Nanobody mutations at the surface of XerC

The starting nanobody covers a mostly helical patch, with an adjoining loop, on the tyrosine recombinase XerC from Bacteroides clarus. Hydrophobic side chains lie there among polar and charged ones. All structures and changes in binding described here come from computation, not experiment.

Target sequence: MQTNLKLLFYLKRTEVKQDGTCPLMGRITIGKTVAQFSAKLTVPLFLWDARAGKLSGKSKQAVEINQALDRINVSIHSHYLQIMGLKGRITATEVKNAFQGIASAQETLVNYFARHNEEFGKRVGINREASTAEQYNISLNHLIRFIGKKYKVSDIPFSKLDLSFIESFDFYLRVELQRMPQTILGIVRHVRKMIKLAIGEGIITCDPFEGYTPVMERKVYVCVQSIIREISNIKSYVIYLKIN

Starting nanobody: EVQLLESGGGEVQPGGSLRLSCAASGFLFWIYAMSWYRQAPGKQREWVSTITVLDPTYYAESVKGRFTISRDNAKNTLYLQMSSLRAEDTAVYYCAKAERRGVDGPLEESEFKYWGQGTLVTVKP

Co-folded model of the target and the binder:
């Protein structure tokens, strides 16, 4: 078994308390990267076995604290394996952030979309148009407002996306905001672009919006286009638009 | 590059009002939480107020009801309207930008990596 992960517990000796106890720290080492964190435990100095990285003795206190250290060790290794499985590369800071439950360890739709828009904006005037950048930002604004209104949060993880999400977003744009079908299509296409990019980066493996079909007015429009083209080919016969 | 430039500081009588501005550039302004912090001479920097991505606002207890944070996303400008000013409000006021996008809610000071030069507010005794 090859693992680059090391976890060391050590005393924060600069903060020894009057009763002879000391805060315990953890240090994660992965290759050349290092991250430190508070284990959120205070331990008696005289029971600490620095060589074993745990408390000595069989007292209730020593057993309970050593069990807490074991749980931290298991949690750190679990996060390491999860991130390695997703990215193939990992730093000590990433494992620390995941262990502490900081949202930056999990990709989320709004953050991803916003990062995309920032990077897209840097290319305006080189190989990207300013109007396209503005359209991405308009779409992102609508998405953020929808997420806040429907789900009462500022962002949503990619893992929570499903067909109901995109269908509800379509409904929001169409019914609550009363946007034109072509505008809705453009906004939804930008969200689907983020999904496509996320799949390409390995953030998600499947399209969570599979089965979503943009709206019936699109189909009517296509039918009208076909009728108009056929009328032009015949030249003298115009049967278009008994359609709604 | 991220740039934050505060203005609007000055001297004011107790009970007076000032409006601070922070002109921002170099980033997509509306997607980031923005904050005001202040530091009185010889003291640690303290949090004053935060505005988040869809414009909910948060205030330190010491300034609630007297200060109002707002922003104009079209002008990339953050504001702090200060009223009922007291001597203890004397400080250098800093505009700060969060590192993370789309954050809702108060943030720890360590989550702000970009800071302005500050603008001095003096409330005469």
């Amino acid at each position: 078994m090859q693992t680059n992960l090391k976890l060391l517990f050590y005393l924060k000796r600069t903060e020894v308390k009057q009763d002879g106890t000391c805060p315990l720290m953890g240090r994660i080492t992965i290759g050349k990267t290092v991250a430190q964190f508070s284990a959120k435990l205070t331990v008696p100095l005289f029971l600490w076995d620095a060589r074993a990285g745990k408390l000595s003795g069989k007292s209730k206190q020593a057993v309970e604290i050593n069990q807490a250290l074991d749980r931290i060790n298991v949690s750190i290794h679990s996060h390491y394996l999860q991130i390695m499985g997703l990215k193939g590369r990992i730093t000590a800071t990433e494992v620390k952030n995941a262990f502490q439950g900081i949202a930056s360890a999990q990709e989320t739709l709004v953050n991803y979309f916003a990062r995309h828009n920032e990077e897209f904006g840097k290319r305006v005037g080189i190989n990207r148009e300013a109007s396209t950048a503005e359209q991405y930002n308009i779409s992102l604004n609508h998405l953020i407002r929808f997420i806040g209104k429907k789900y009462k949060v500022s962002d949503i993880p990619f893992s929570k996306l499903d067909l109901s999400f995109i269908e509800s977003f379509d409904f929001y744009l169409r019914v609550e905001l009363q946007r034109m079908p072509q505008t809705i299509l453009g906004i939804v296409r930008h969200v689907r672009k983020m999904i496509k990019l996320a799949i390409g980066e390995g953030i998600i493996t499947c399209d969570p919006f599979e089965g979503y079909t943009p709206v019936m007015e699109r189909k009517v429009y296509v039918c009208v286009q076909s009728i108009i083209r056929e009328i032009s080919n015949i030249k003298s016969y115009v049967i278009y638009l008994k359609i709604n | 590059e991220v740039q934050l430039l505060e203005s609007g500081g000055g001297e004011v009588q107790p009970g007076g009002s000032l409006r601070l501005s922070c002109a921002a550039s170099g980033f997509l302004f509306w997607i980031y939480a923005m904050s005001w912090y202040r530091q009185a001479p010889g003291k640690q920097r303290e949090w004053v107020s935060t505005i988040t991505v869809l414009d909910p606002t948060y205030y330190a207890e010491s300034v609630k009801g007297r200060f109002t944070i707002s922003r104009d996303n079209a002008k990339n400008t953050l504001y702090l309207q200060m009223s009922s000013l007291r001597a203890e409000d004397t400080a250098v006021y800093y505009c700060a930008k969060a590192e993370r996008r789309g954050v809702d809610g108060p943030l720890e000071e360590s989550e702000f990596k970009y800071w302005g030069q500050g603008t001095l507010v003096t409330v005469k005794p």

The nanobody reaches this surface with its binding loops, CDR1, CDR2 and CDR3. Residues are numbered sequentially along each chain, not by an antibody scheme. Every mutation is in the nanobody, and each mutant is made from, and compared with, the running best.

1. What does Gly102Leu do in CDR3, where the glycine backbone hydrogen-bonds to target Ser154? Result: It is predicted to stabilize the complex and becomes the running best. The pose shifts, leucine rests against target Val110, Asn111 and Ala114, and nanobody Val53 leaves target Ile144. The gain probably comes from covering helix surface that glycine, having no side chain, cannot reach.

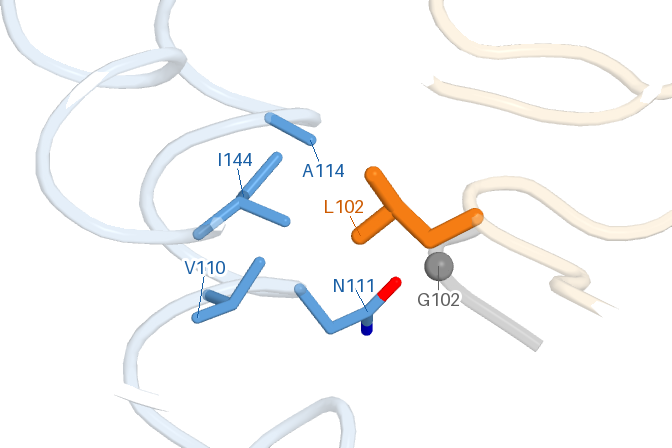
Gly102Leu is shown with the old residue in gray, the new one in orange, and target Val110, Asn111, Ala114 and Ile144 in blue. These views use one predicted model apiece and draw its polar contacts as dashes; the description keeps to bonds found in a majority of the models.

2. How does Leu54His fare in CDR2, where leucine lies against target Ile144 and Arg145? Result: The mutant comes out far behind in the prediction and is dropped. It cannot be placed reliably on the target, so its contacts are unknown. A polar ring may be a poor substitute for leucine beside the hydrophobic Ile144.

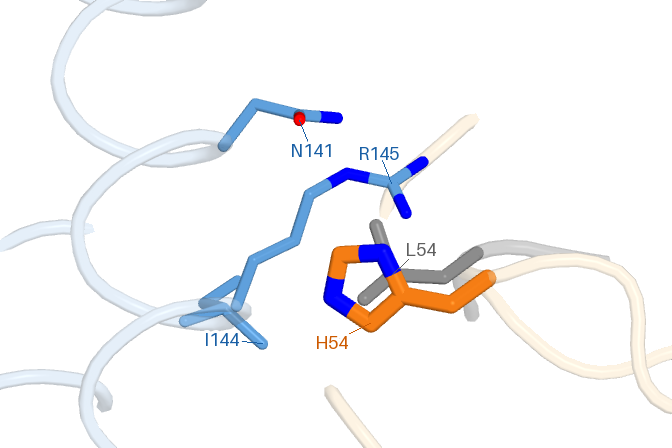
Leu54His is overlaid on the earlier pose, beside target Asn141, Ile144 and Arg145.

3. What follows from Leu28Lys/Leu54Gln? In CDR1, Leu28 touches target Asn117, Glu118 and Asn137, with a backbone hydrogen bond to Glu118, while Leu54 meets target Ile144 and Arg145. Result: The pair is far inferior by the score and is not kept. No dependable pose emerges. Losing nonpolar packing is a plausible cause, but this mutant cannot separate the two mutations.

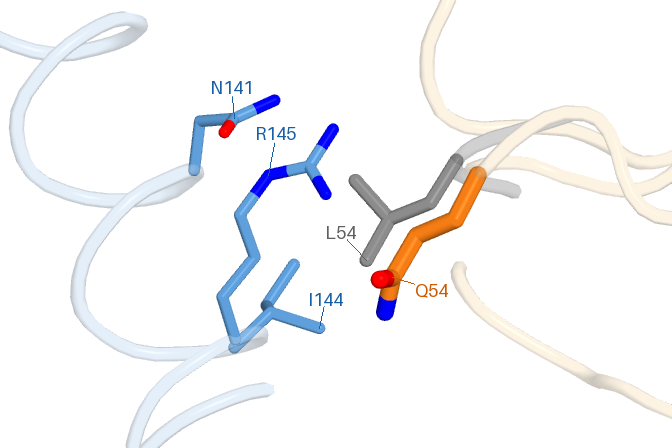
Leu54Gln is superimposed on the earlier pose, near target Asn141, Ile144 and Arg145.

4. What happens with Arg101Lys in CDR3, where arginine contacts target Ala114 and Arg115 and forms a salt bridge with Glu118? Result: The mutation is expected to reduce affinity sharply, so arginine stays. The mutant's placement is uncertain. Since lysine keeps the positive charge, the reach and hydrogen-bonding geometry of arginine's flat guanidinium group seem to matter.

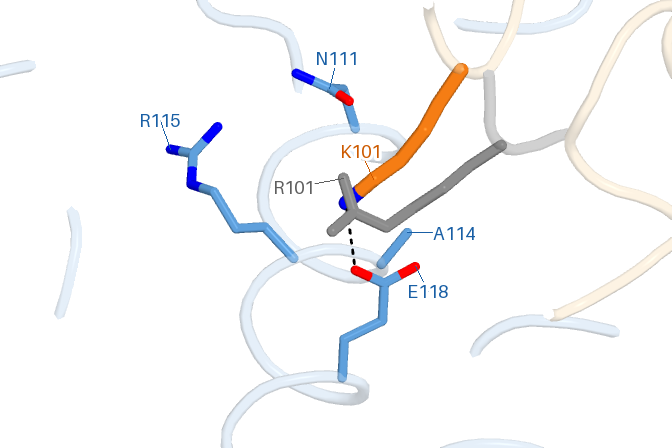
Arg101Lys appears with target Asn111, Ala114, Arg115 and Glu118.

5. CDR3 residue Asp104 only grazes target Ser154, so what does Asp104Leu bring? Result: The prediction is about level, and the running best is unchanged. In a shifted pose, leucine leans on Ser154, and nanobody Trp47, Glu61 and Arg100 meet target Lys40, Thr42 and Ile102, respectively. The contacts do not explain why this extra packing yields no clear gain.

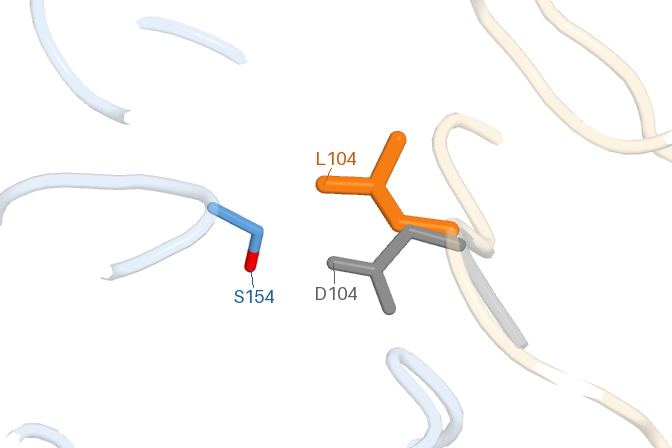
Asp104Leu is drawn beside target Ser154, with the old nanobody overlaid on the new pose.

6. What is the effect of Leu28Phe, which puts an aromatic ring where the CDR1 leucine meets target Asn117, Glu118 and Asn137? Result: It is predicted to destabilize the complex greatly and is discarded. There is no trustworthy pose to inspect. Hydrophobicity alone is apparently not enough here, and the rigid ring may fit less well than leucine's smaller, branched chain.

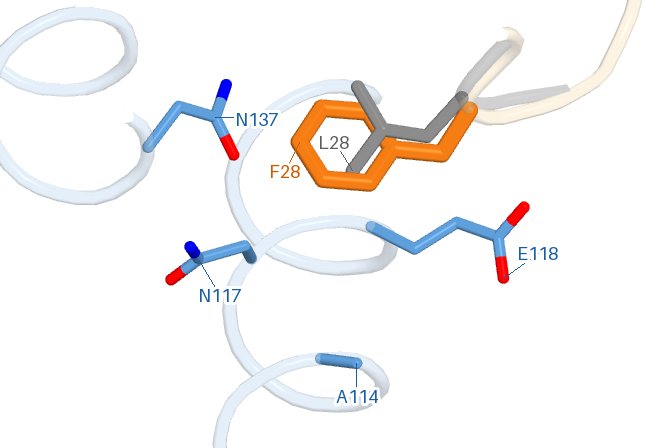
Leu28Phe is laid onto the earlier pose, among target Ala114, Asn117, Glu118 and Asn137.

7. How does the complex respond to Ile31Met in CDR1, where isoleucine sits against target Ala114? Result: By the score, methionine is far inferior, and the running best stands. The binding arrangement is unresolved. A longer, more flexible side chain may be ill suited to a site that favors a compact residue branched near the backbone.

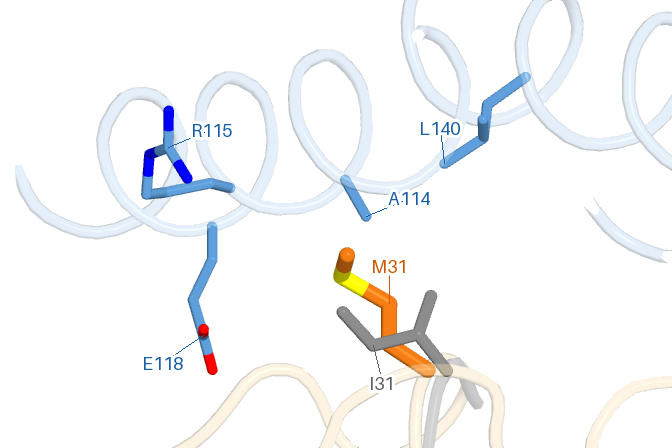
Ile31Met is overlaid on the earlier pose, with target Ala114, Arg115, Glu118 and Leu140.

8. What comes of Leu102Phe, at the CDR3 position now resting on target Val110, Asn111 and Ala114? Result: A large loss of affinity is expected, and leucine is retained. The prediction settles on no reliable pose. With leucine ahead of both glycine and phenylalanine, the site seems to reward a nonpolar side chain of moderate size.

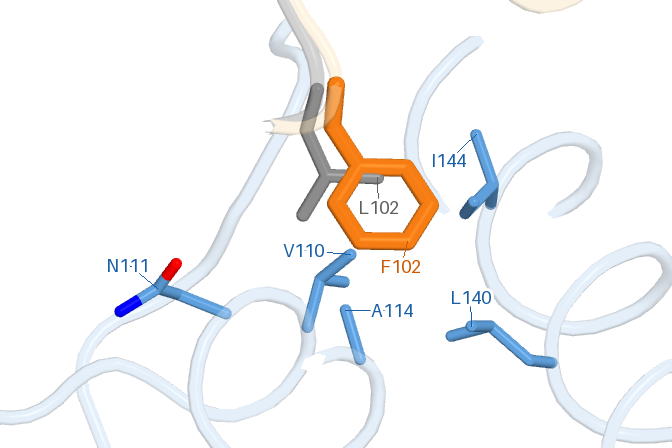
Leu102Phe is superimposed on the earlier pose, near target Val110, Asn111, Ala114, Leu140 and Ile144.

9. In CDR1, Trp30 covers target Asn137, Leu140, Asn141 and Ile144, so how does Trp30Phe compare? Result: It comes out ahead in the prediction and becomes the running best. Phenylalanine touches the same residues, but the pose shifts. Nanobody Trp47 reaches target Lys40, and nanobody Leu54 trades target Arg145 for Gly148 and Val153. Nanobody Leu28 loses its backbone hydrogen bond to target Glu118, and nanobody Arg101 leaves target Ala114. The smaller ring may let the whole nanobody seat more comfortably.

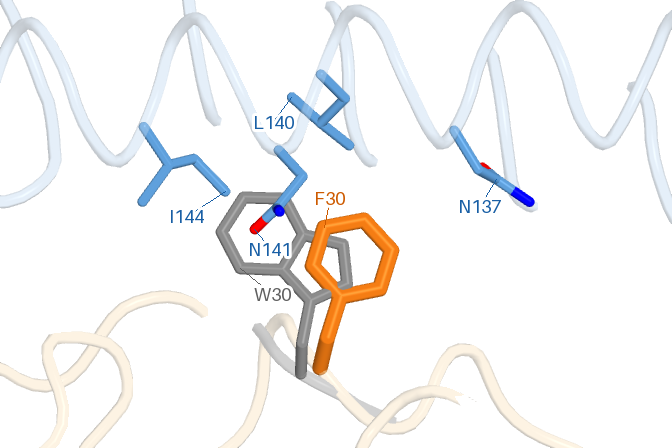
Trp30Phe is shown with target Asn137, Leu140, Asn141 and Ile144, the old nanobody laid onto the new pose.

10. What does Tyr32Lys do, placing a positive charge where the CDR1 tyrosine hydrogen-bonds to target Glu118? Result: The mutation is predicted to destabilize the complex and is not carried forward. Lysine finds no lasting partner, and nanobody Leu54 and Asp104 both lose touch with target Val153. Tyrosine's rigid ring probably positions its hydroxyl for Glu118 in a way that a flexible lysine cannot copy.

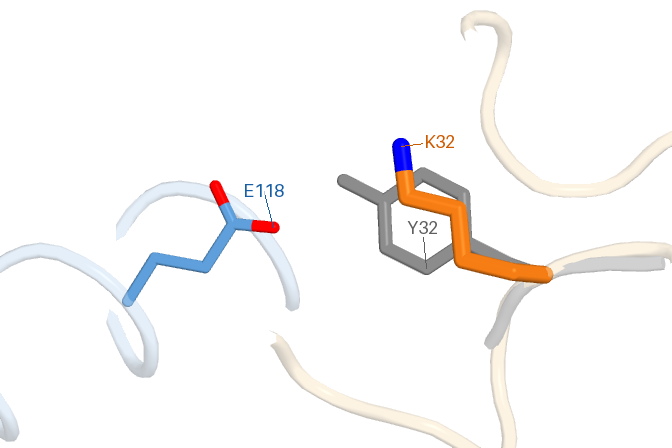
Tyr32Lys is drawn with target Glu118.

11. How does Leu28Asp perform, given that this CDR1 leucine now touches target Glu118 and Asn137? Result: It is inferior by the score, so leucine remains. Aspartate hydrogen-bonds to Asn137 but brings its negative charge close to Glu118. Repulsion and lost packing likely outweigh the new bond.

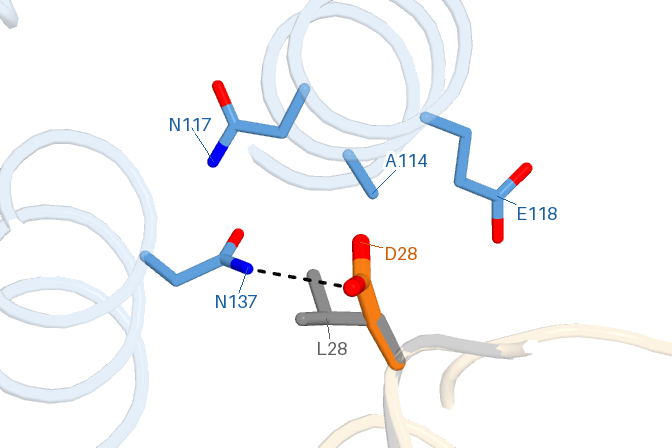
Leu28Asp appears among target Ala114, Asn117, Glu118 and Asn137, with the old nanobody overlaid on the new pose.

12. What about Ile31Val in CDR1, where isoleucine now only brushes target Ala114, Glu118, Leu140 and Ile144? Result: Valine is expected to enhance affinity, and this mutant becomes the running best. The new side chain nestles against Ala114. Considering methionine as well, a short, branched residue appears to fit this part of the helix best.

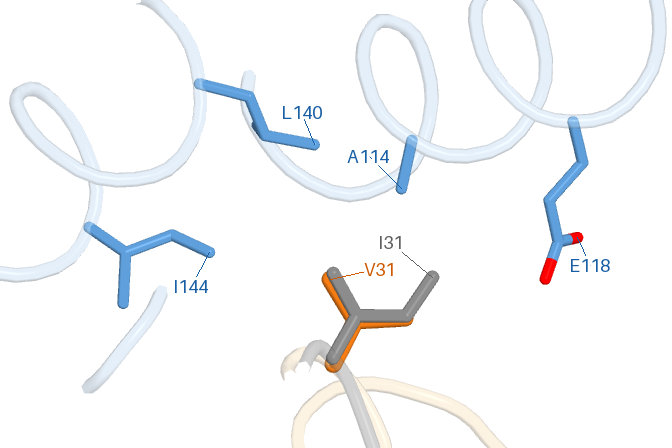
Ile31Val is shown beside target Ala114, Glu118, Leu140 and Ile144.

13. What happens with Phe30Lys/Leu107Lys? Phe30 in CDR1 lies over target Asn137, Leu140, Asn141 and Ile144, and Leu107 in CDR3 contacts target Gln100. Result: The prediction puts the pair far behind, and neither mutation is kept. The mutant has no dependable placement. Burying a charge against Leu140 and Ile144 would probably be costly, although either mutation could be responsible.

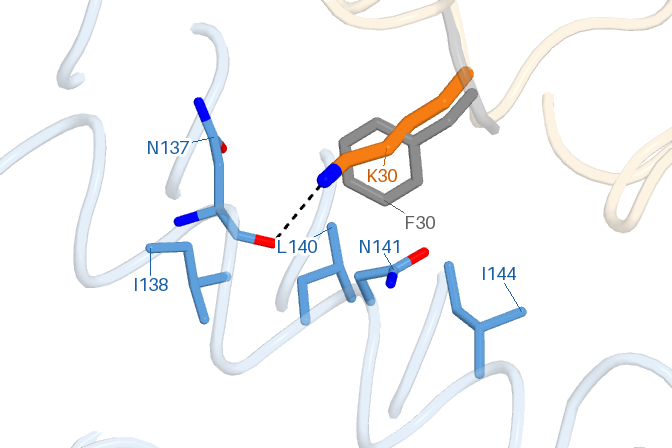
Phe30Lys is drawn with target Asn137, Ile138, Leu140, Asn141 and Ile144.

14. What does Leu54Gln do alone, now that this CDR2 leucine touches target Ile144, Gly148, Val153 and Ser154? Result: It is expected to reduce affinity and is set aside. Glutamine stays against Ile144 and Gly148 and hydrogen-bonds to the Ile144 backbone, but no longer covers Val153 or Ser154. Nanobody Arg100, Leu102 and Asp104 lose contacts with target Gly101, Ser154 and His79, respectively. As with histidine, a polar residue seems to suit this site less than leucine.

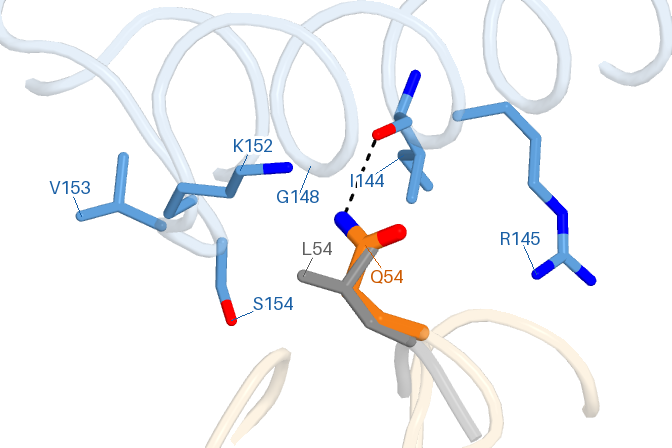
Leu54Gln appears with target Ile144, Arg145, Gly148, Lys152, Val153 and Ser154.

15. Asp55 in CDR2 forms a salt bridge with target Arg145, so what follows from Asp55Val? Result: The mutant comes out behind in the prediction, and aspartate stays. Valine makes no persistent contact, nanobody Leu54 leaves target Gly148 and Val153, and nanobody Leu102 leaves target Ser154. The salt bridge may both attract the target and hold nearby packing in place.

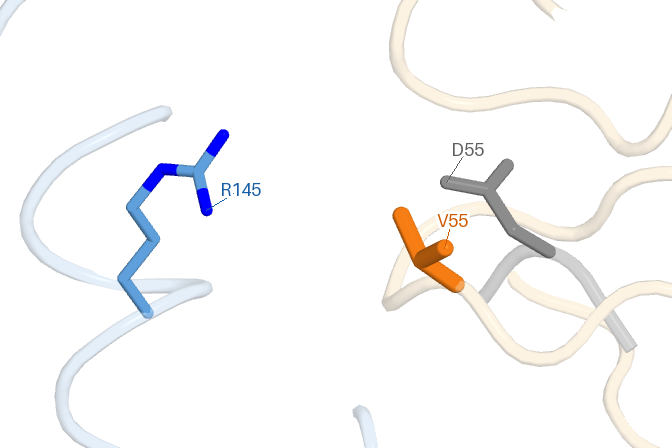
Asp55Val is shown with target Arg145.

16. How does Pro56Ile/Phe112Tyr fare, when neither Pro56 in CDR2 nor Phe112 in CDR3 consistently touches the target? Result: The pair is superior by the score, and both mutations enter the running best. Ile56 reaches target Arg71, while Tyr112 still has no regular partner on the target. The added packing could explain the gain, but so could changes in loop shape, and neither mutation is tested alone.

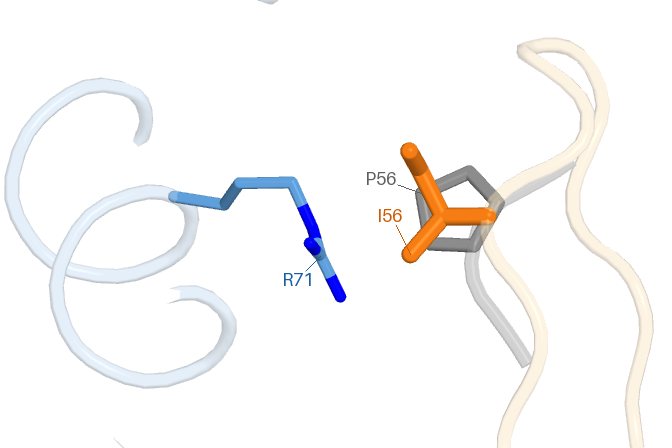
Pro56Ile is drawn beside target Arg71.

17. What is the effect of Asp104Ala in CDR3? The aspartate now hydrogen-bonds to target His79 and Ser154, touches Val153, and pairs its backbone with that of Phe99. Result: Alanine is predicted to destabilize the complex and is not adopted. It merely skims target Ser78 and Gln82 in a shifted pose. Nanobody Arg101 regains target Ala114, but nanobody Trp47, Val53 and Ile56 lose target Lys40, Ile144 and Arg71, respectively. Aspartate's hydrogen bonds probably anchor the loop in this design, whereas in the background that tolerates Asp104Leu it scarcely meets the target.

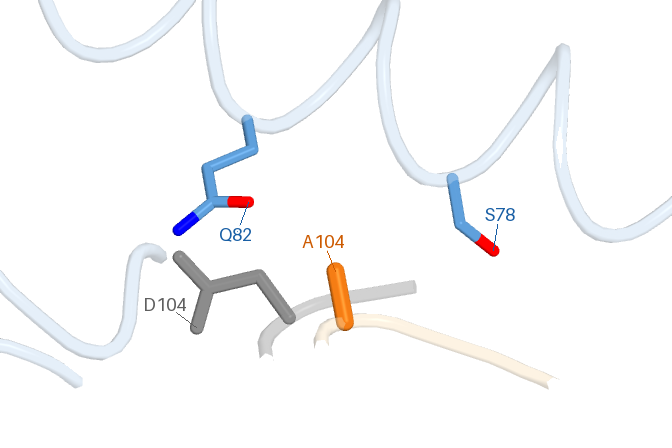
Asp104Ala appears with target Ser78 and Gln82, the old nanobody laid onto the new pose.

The best design overall is mutant 16, which carries Trp30Phe/Ile31Val/Pro56Ile/Gly102Leu/Phe112Tyr. It comes out far ahead of the starting nanobody in the prediction, and its interface is modelled with confidence.

Final nanobody: EVQLLESGGGEVQPGGSLRLSCAASGFLFFVYAMSWYRQAPGKQREWVSTITVLDITYYAESVKGRFTISRDNAKNTLYLQMSSLRAEDTAVYYCAKAERRLVDGPLEESEYKYWGQGTLVTVKP

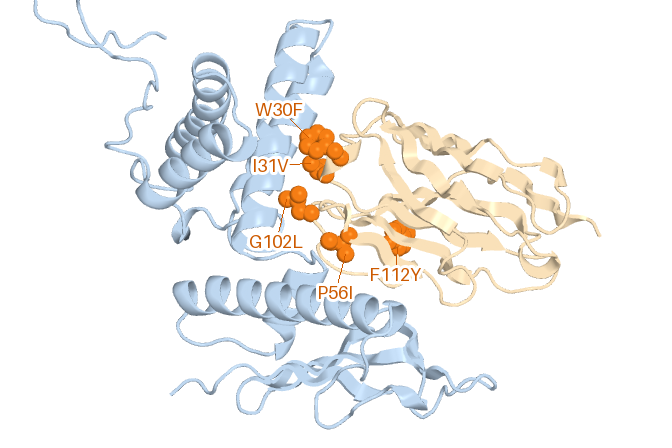
The whole final complex shows the target in pale blue and the nanobody in pale orange, with side chains that differ from the start as orange spheres.

What does this target want from a binder? On the helices, the predictions favor nonpolar side chains of well-matched size. These are phenylalanine at nanobody position 30 over target Leu140 and Ile144, valine at 31 against target Ala114, and leucines at 28 beside target Glu118, at 54 by target Ile144 and Val153, and at 102 by target Val110.

Around that core, they favor well-placed polar partners: nanobody Tyr32 and Arg101 for target Glu118, nanobody Asp55 for target Arg145 and, in the final pose, nanobody Asp104 for target His79 and Ser154. Nanobody Ile56 is supported only together with Tyr112. The final model also sets CDR3 along target Phe99 to Ile102, and nanobody Trp47 and Glu108 against target Lys40, though most of these contacts go untested.

The predictions disfavor aromatic rings at nanobody positions 28 and 102, a long chain at 31, polar residues at 54, and negative charge beside target Glu118. They also argue against removing the aspartates' polar contacts, and against substituting lysine for Tyr32 or Arg101, where a complementary charge alone appears insufficient.